Q: What chemical problem does this site pose?

A: The target, a DUF4913 domain-containing protein from Nocardia, presents mostly helical surfaces where leucines and other nonpolar residues lie among acids and bases. A binder has to cover the greasy parts while accommodating both kinds of charge. All structures and outcomes here are computed predictions, with no assay behind them.

Q: The target sequence is: MNEQRVDAEVDRQLKKRQSEIVAQKLDEAFEADPQLIADIEALAARTVKDKLAELTAAAAATPAPRYAHVVEWVNDYLSVVYWRDVAGVDSGHCWCAQWWRHEEAVERLTPLFQRWMQLEATAEGMLTWWALADHHMRRLLAKDGPFSRCIPTKHYAGPDAAGLPCMDPAEEGTPT

The starting design, a 64-residue minibinder with two helices, is: LSLGVNFTRRQLERLIEIFLDEFERVYREYRRAKSRGEDIRVYRLQLDALSEIIKELRRQRRAK

The two are predicted to dock like this:
């Protein structure tokens, strides 16, 4: 009973707030375009609806998780238990305090967090989890990894944000 | 997203940045509410929804 009322109110609040924010940001960034704004709002509304259904099912079955989001878990847990010296020129590690702006970091750390939630209650689970954490953190902290252009306290967007160059198999080679 | 909007790669990059900035704003509000012992469930849903939107925009950018 109360879950249905809360879910409806939460859904309404999220749709309202995201619509207002998206419209404001689009007006600032792209010049007003009502069709573009409407399409972004439709994407946001569908994403909120899908997420709300998922969370309603989870709330009915389980207690609230200790961490609200992978960003909180990294900032409060992982950064402490997986500490490395990233500040020195000769540290051998790269990090970015705004790590969530890096797509690779989000794609690696999100499932690592989800797996931690499954495994953290037992010693054998944590041993399994540390093997996964070592694999992904080694790649993230590498000098040639996704944080290579950042300093530990500041994110720098680089020209490699476009990703690895790829051709469409339906096209023959292109001039470079 | 299959709504017929054909965003350019440049537009998608700017949209991703806008939603990342909004994620940071909502995260700060979440931390403030949590420290006050206020209801945080709305913020959790907002952070998750923003993450899904950013993930979809990144997927669309990769297709460009």
């Amino acid at each position: 009973m109360n879950e249905q009322r809360v879910d409806a109110e939460v859904d309404r609040q999220l749709k309202k707030r995201q619509s207002e924010i998206v419209a404001q940001k689009l007006d600032e960034a792209f010049e007003a375009d009502p069709q573009l704004i409407a399409d972004i709002e439709a994407l946001a509304a569908r994403t909120v609806k899908d997420k709300l259904a998922e969370l309603t099912a989870a709330a009915a079955a389980t207690p609230a998780p200790r961490y609200a989001h992978v960003v909180e878990w990294v900032n409060d847990y992982l950064s402490v238990v997986y500490w490395r010296d990233v500040a020195g020129v000769d540290s051998g590690h790269c990090w970015c305090a705004q790590w969530w702006r890096h797509e690779e970091a989000v794609e690696r750390l999100t499932p690592l967090f989800q797996r931690w939630m499954q495994l953290e209650a037992t010693a054998e689970g944590m041993l399994t989890w540390w093997a996964l954490a070592d694999h992904h953190m080694r790649r993230l902290l590498a000098k040639d990894g996704p944080f290579s252009r950042c300093i530990p306290t500041k994110h720098y967007a680089g020209p490699d944000a476009a990703g690895l160059p790829c051709m469409d198999p339906a096209e023959e080679g292109t001039p470079t | 997203l299959s709504l017929g909007v054909n965003f350019t790669r440049r537009q998608l990059e700017r949209l991703i940045e806008i939603f990342l900035d909004e994620f940071e704003r909502v995260y700060r509000e979440y931390r403030r509410a949590k420290s006050r012992g206020e209801d945080i469930r709305v913020y959790r849903l907002q952070l998750d929804a923003l993450s899904e939107i950013i993930k979809e925009l990144r997927r669309q950018r990769r297709a460009k």

With that as the baseline, what does V5→F + R41→F + V42→W + I54→V do?

A: It comes out far ahead in the prediction and becomes the baseline. In the binder's opening loop, F5 adds target L43 to valine's contact with D39. On helix 2, R41 only grazed target V6, whereas F41 lies against L52 and L55. W42 extends valine's contact with target Q13 to E9 and V10. Position 54 has no steady partner either way. The aromatic rings probably bury more nonpolar surface, though no single change can claim the gain.

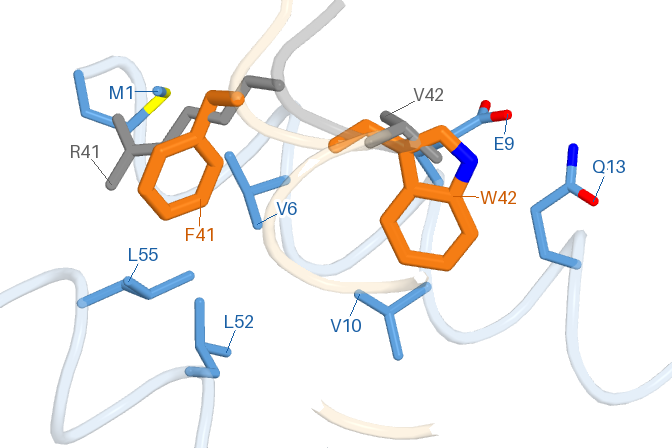
R41→F and V42→W near target V10, Q13, L52 and L55, with old side chains gray, new ones orange and target residues blue. Dashes in these pictures mark polar contacts in a single prediction; only those that persist from model to model count as bonds in the text.

Q: What about E17→A + E52→V + R61→P?

A: This mutant comes out behind, so the baseline stays. Each change removes a salt bridge: binder E17 on helix 1 paired with target R101, and E52 and R61 on helix 2 with K51 and E103. V52 touches target T47 instead, apparently too little compensation.

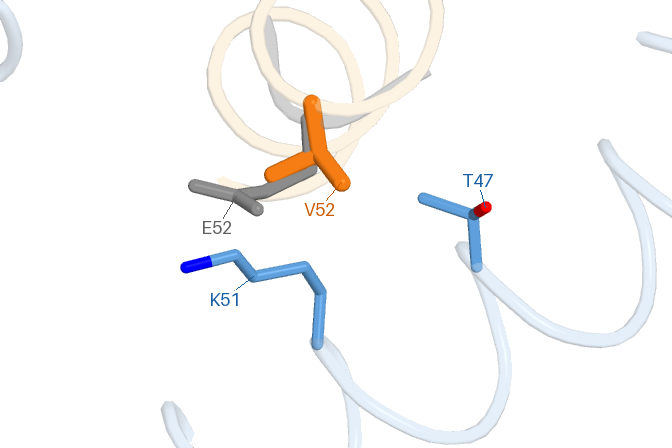
E52→V beside target T47 and K51.

Q: And F7→W + V26→I + Y30→K + Q46→N?

A: The prediction puts it far behind. The binder's loop residue W7 keeps phenylalanine's contacts with target L36, D39 and I40 and reaches L43, which binder F5 loses. On helix 1, K30 forms a salt bridge with target E72 but gives up tyrosine's cover of A68 and E72, a possible cost. Binder N46 trades a faint touch on target R17 for a hydrogen bond to Q18, while position 26 stays unengaged.

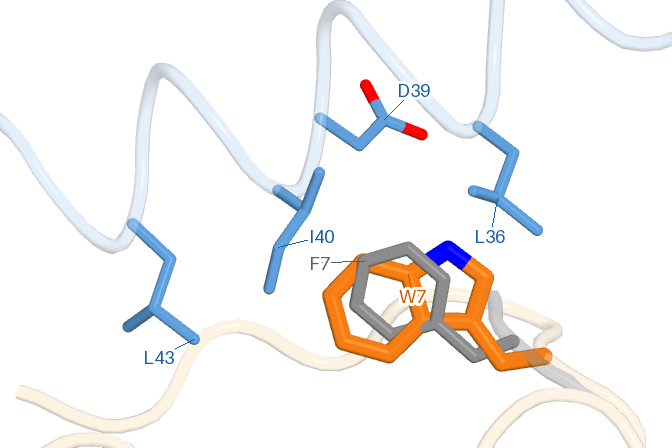
F7→W among target L36, D39, I40 and L43.

Q: How does E17→Y + E24→N + L45→F + D48→P fare?

A: It falls far behind. On helix 1, binder positions 17 and 24 both lose salt bridges to target R101, and 24 also loses hydrogen bonds to Q98 and W100. On helix 2, F45 swaps target K51 for V10, P48 adds L55, and binder F41 loses both target leucines. A bulkier residue and a proline may distort this stretch.

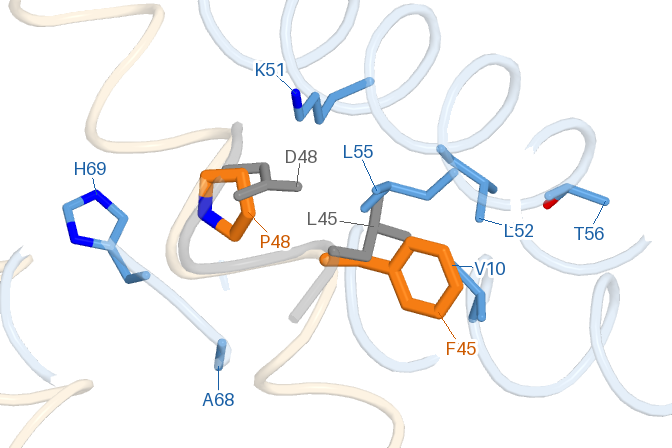
L45→F and D48→P near target V10, K51, L52 and L55.

Q: What happens with F5→R + W42→T + L45→R?

A: This also comes out far behind. Binder R5 and T42 hold none of the rings' contacts. L45 lay against target K51, L52 and L55, but R45 keeps just L52, and binder F41 disengages. Polar replacements seem poorly suited to these largely nonpolar patches.

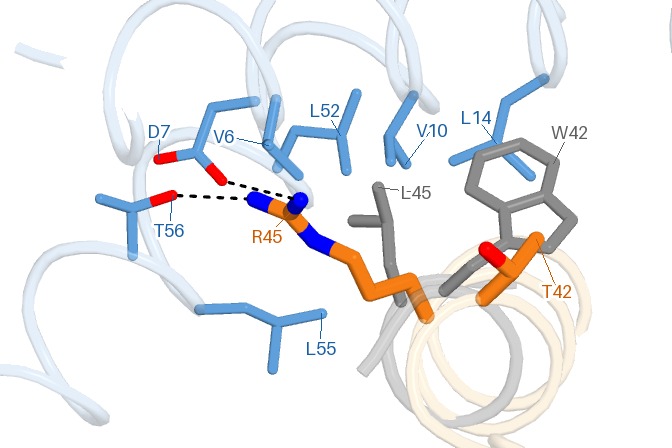
L45→R and W42→T near target V10, L14, L52 and L55.

Q: And F5→V + D39→S + W42→V + Q60→M?

A: It lands behind the baseline. Binder V5 loses target L43, and V42 reaches only V10. Binder positions 39, between the helices, and 60, on helix 2, lack steady contacts before and after. Restoring the starting valines suggests that at least one of those rings helps.

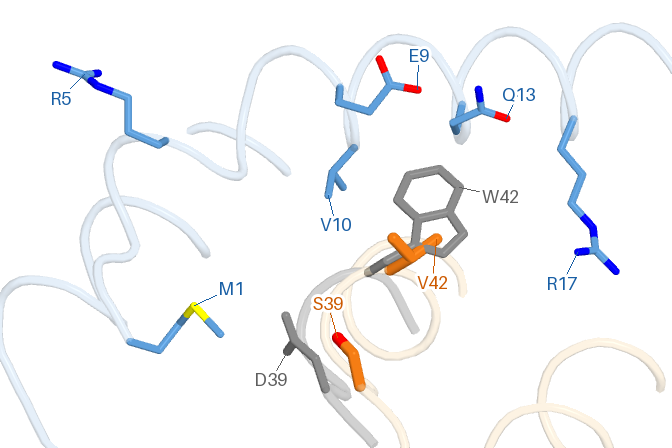
W42→V and D39→S near target E9, V10 and Q13.

Q: What of E17→S + E24→Q + R31→M + F41→Y?

A: The mutant comes out far behind, with no reliable placement on the target, so its contacts are unknown. It removes binder acids that paired with target R101, and helix 1's R31, which bridged target E72 and D76. It also adds a hydroxyl to a ring that faced leucines.

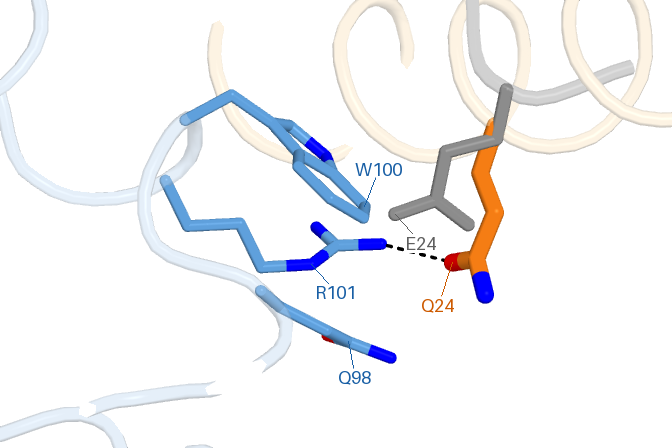
Binder position 24, site of E24→Q, with target Q98, W100 and R101.

Q: And R31→A + F41→L + S51→R?

A: Far behind is again the prediction, and the binding geometry is uncertain. Alanine cannot make binder R31's salt bridges, and leucine offers target L52 and L55 less surface. On helix 2, a long arginine replaces the serine that hydrogen-bonded to target H69. Any of these could contribute.

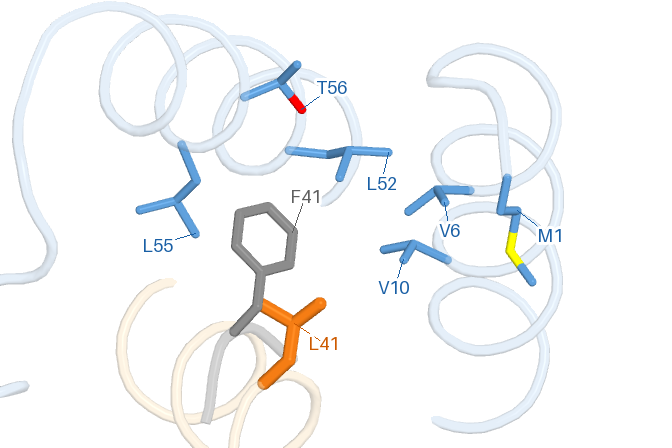
Binder position 41, site of F41→L, with target L52, L55 and T56.

Q: How about S2→R + E22→F + R25→A?

A: It comes out about level and is not kept. On helix 1, F22 rests on target V22 where glutamate only brushed I21, and A25 removes a positive charge near target R17. In the loop, binder position 2 loses a marginal contact with target R46. Binder W42 exchanges target E9 and Q13 for K15, so gains and losses may cancel.

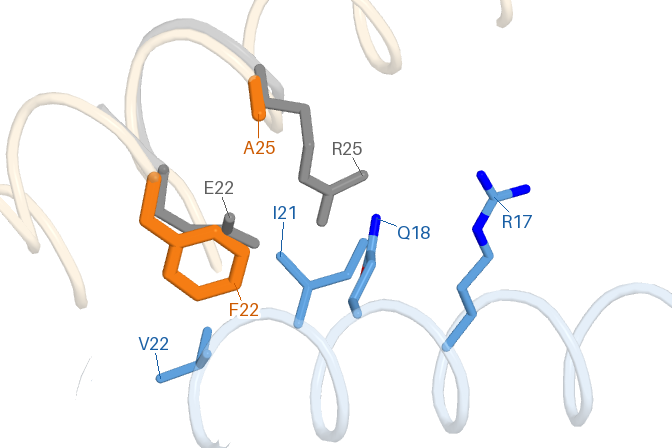
E22→F and R25→A near target R17, I21 and V22.

Q: What does L20→Y + L45→F + A49→N + R61→T give?

A: It trails far behind and cannot be placed with confidence. In the baseline, binder L20 on helix 1 touches target R101, L45 sits by the leucines, and A49 on helix 2 meets V48. Larger side chains might crowd these spots, and threonine cannot replace binder R61's salt bridge with target E103.

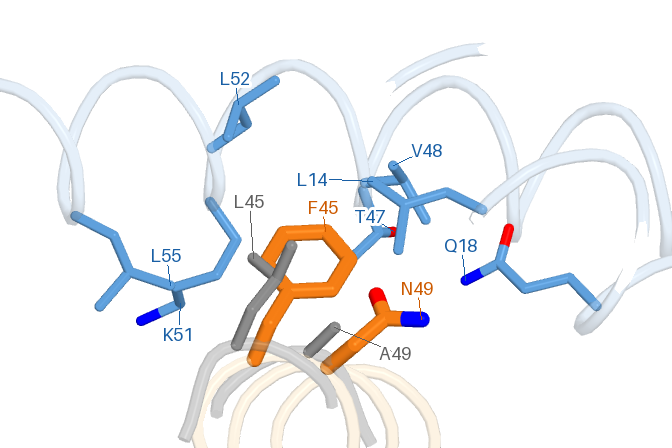
The sites of L45→F and A49→N, with target V48, K51, L52 and L55.

Q: And L15→V + E22→M + E52→I + R58→E?

A: The prediction leaves it far behind, without a dependable arrangement. The changes shorten helix 1's L15, which touched target F30 and I40, replace the lightly engaged binder E22, and remove E52's pairing with target K51. On helix 2, R58 hydrogen-bonded to the backbone of target W100 and R101. Glutamate cannot donate such bonds and might repel nearby E103.

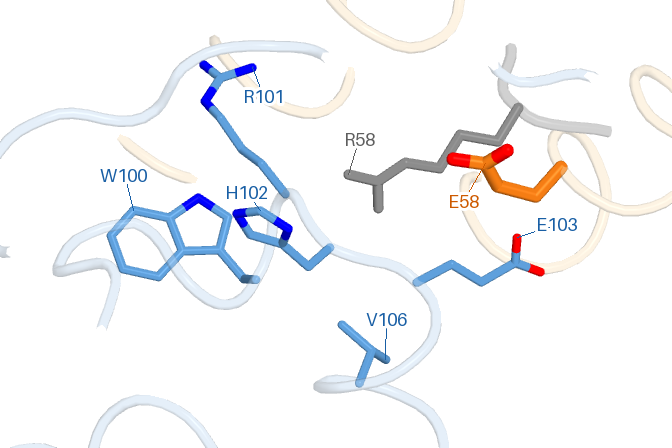
Binder position 58, site of R58→E, with target W100, R101 and E103.

Q: What about R31→E + E52→S + R58→F?

A: It comes out far behind, and where it would sit is unclear. Binder E31 would put an acid where arginine paired with target E72 and D76. Serine gives up the bridge to target K51, and phenylalanine has no side-chain donor for the target's backbone. Lost polar complementarity is a plausible cause.

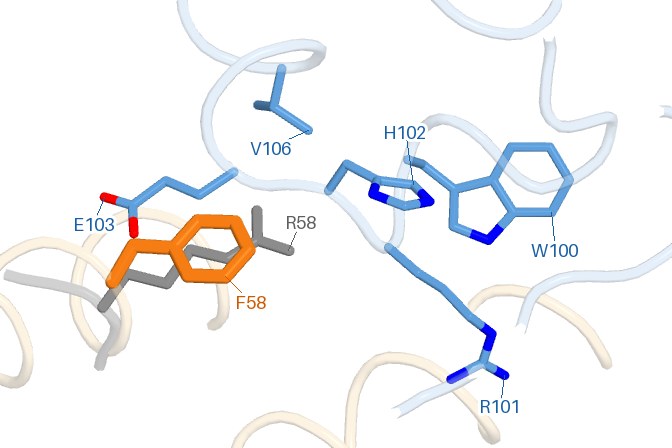
Binder position 58, site of R58→F, with target W100, R101 and E103.

Q: And F5→L + L47→I + L57→I + R62→H?

A: This one is roughly even, leaving the baseline unchanged. On helix 2, I47 still touches target H69, I57 loosens against L43, and H62 holds E103 by a hydrogen bond instead of a salt bridge. Binder L5 has no steady contact, so the ring there appears dispensable in this combination.

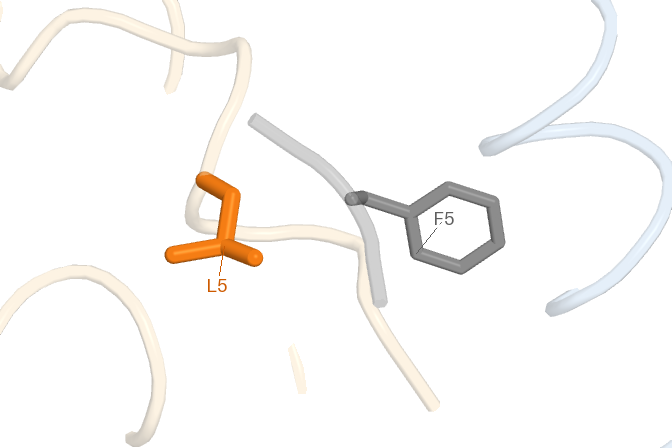
F5→L, with the old binder overlaid on the new pose and no target residue close enough to draw.

Q: How does E17→S + E22→D + K34→E turn out?

A: These helix 1 changes put it far behind. Binder S17 merely skims target R101, and D22 is as marginal at I21 as glutamate was. Binder K34's salt bridge with target E72 becomes a meeting of like charges, and binder R31 loses E72 too. Poorer charge pairing is the likely explanation.

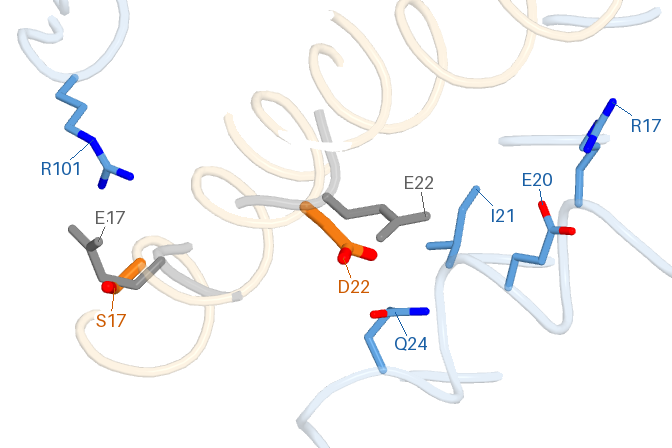
E22→D and E17→S near target R17, I21 and R101.

Q: And L1→M + E22→D + E24→P?

A: It comes out far ahead in the prediction and becomes the baseline. Binder D22 now hydrogen-bonds to target S19 and touches V22, while binder I18 gains target V22 and L26. Terminal M1 drops leucine's faint contact with target R46. Binder P24 hardly reaches target W100, losing glutamate's hydrogen bonds and its salt bridge with R101.

Proline might reshape helix 1 for a closer fit, but the contacts do not settle this. D22 also appears in the preceding mutant, so it guarantees no gain.

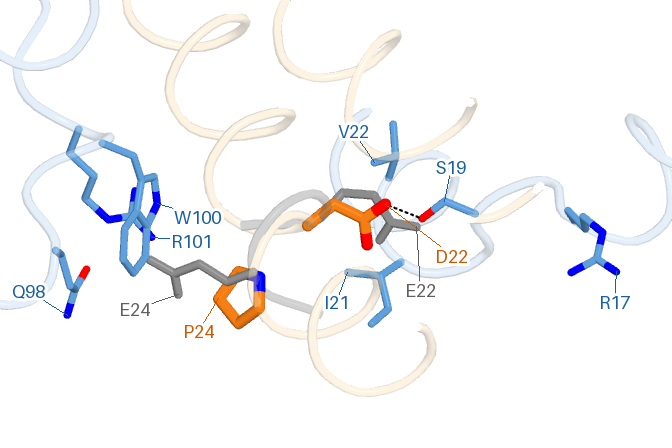
E22→D and E24→P near target S19, V22, W100 and R101.

Q: What does E13→R + W42→T + L45→R do?

A: It falls far behind the new baseline, and the binder shifts. On helix 1, R13 removes an acid near target D160 but finds no partner. Binder T42 loses tryptophan's contacts with target Q13, L14, R17 and L52. Binder R45 keeps target L52 and hydrogen-bonds to T56, but leaves K51 and L55. Lost nonpolar burial probably outweighs the new bond.

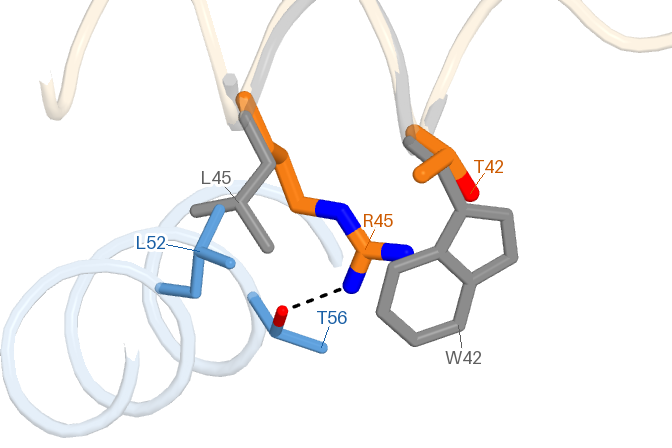
L45→R and W42→T near target L52 and T56, with the old binder overlaid on the new pose.

Q: Which design is best overall?

A: The one combining V5→F + R41→F + V42→W + I54→V with L1→M + E22→D + E24→P. It comes out far ahead of the start, with a confidently predicted interface.

Its sequence is: MSLGFNFTRRQLERLIEIFLDDFPRVYREYRRAKSRGEDIFWYRLQLDALSEIVKELRRQRRAK

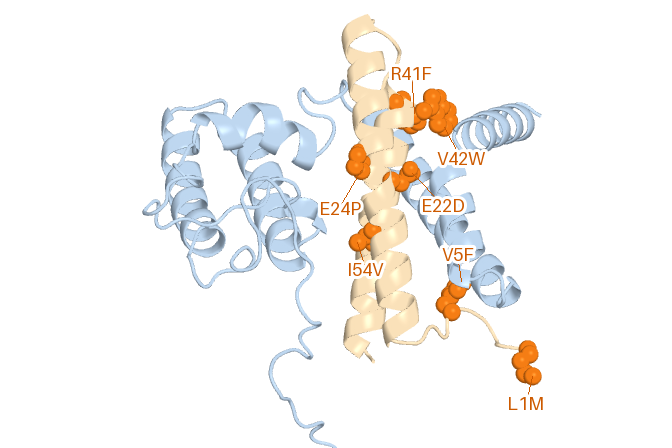
The final complex, with the target pale blue, the binder pale orange and side chains that differ from the start as orange spheres.

Q: What does this target want from a binder?

A: The predictions favor nonpolar bulk around target L14, L52 and L55, supplied by binder F41, W42 and L45. Binder F7, L15, I18 and F19 cover the target's V22, L26, F30, L36 and I40, while F23, Y27 and Y30 lay rings along target A68 to E72.

They also favor matched charges: a binder acid at 17 for target R101, although that bridge is not steady in the final model, bases at 31 and 34 for E72 and D76, and arginines at 58 and 61 around the R101 backbone and E103. Binder D22 and P24 are favored in combination, and positions 5 and 62 show some tolerance.

Because the changes come in groups, these individual preferences are inferences. The predictions argue against shrinking binder W42, putting arginine or phenylalanine at 45, and placing acids opposite target E72 or E103.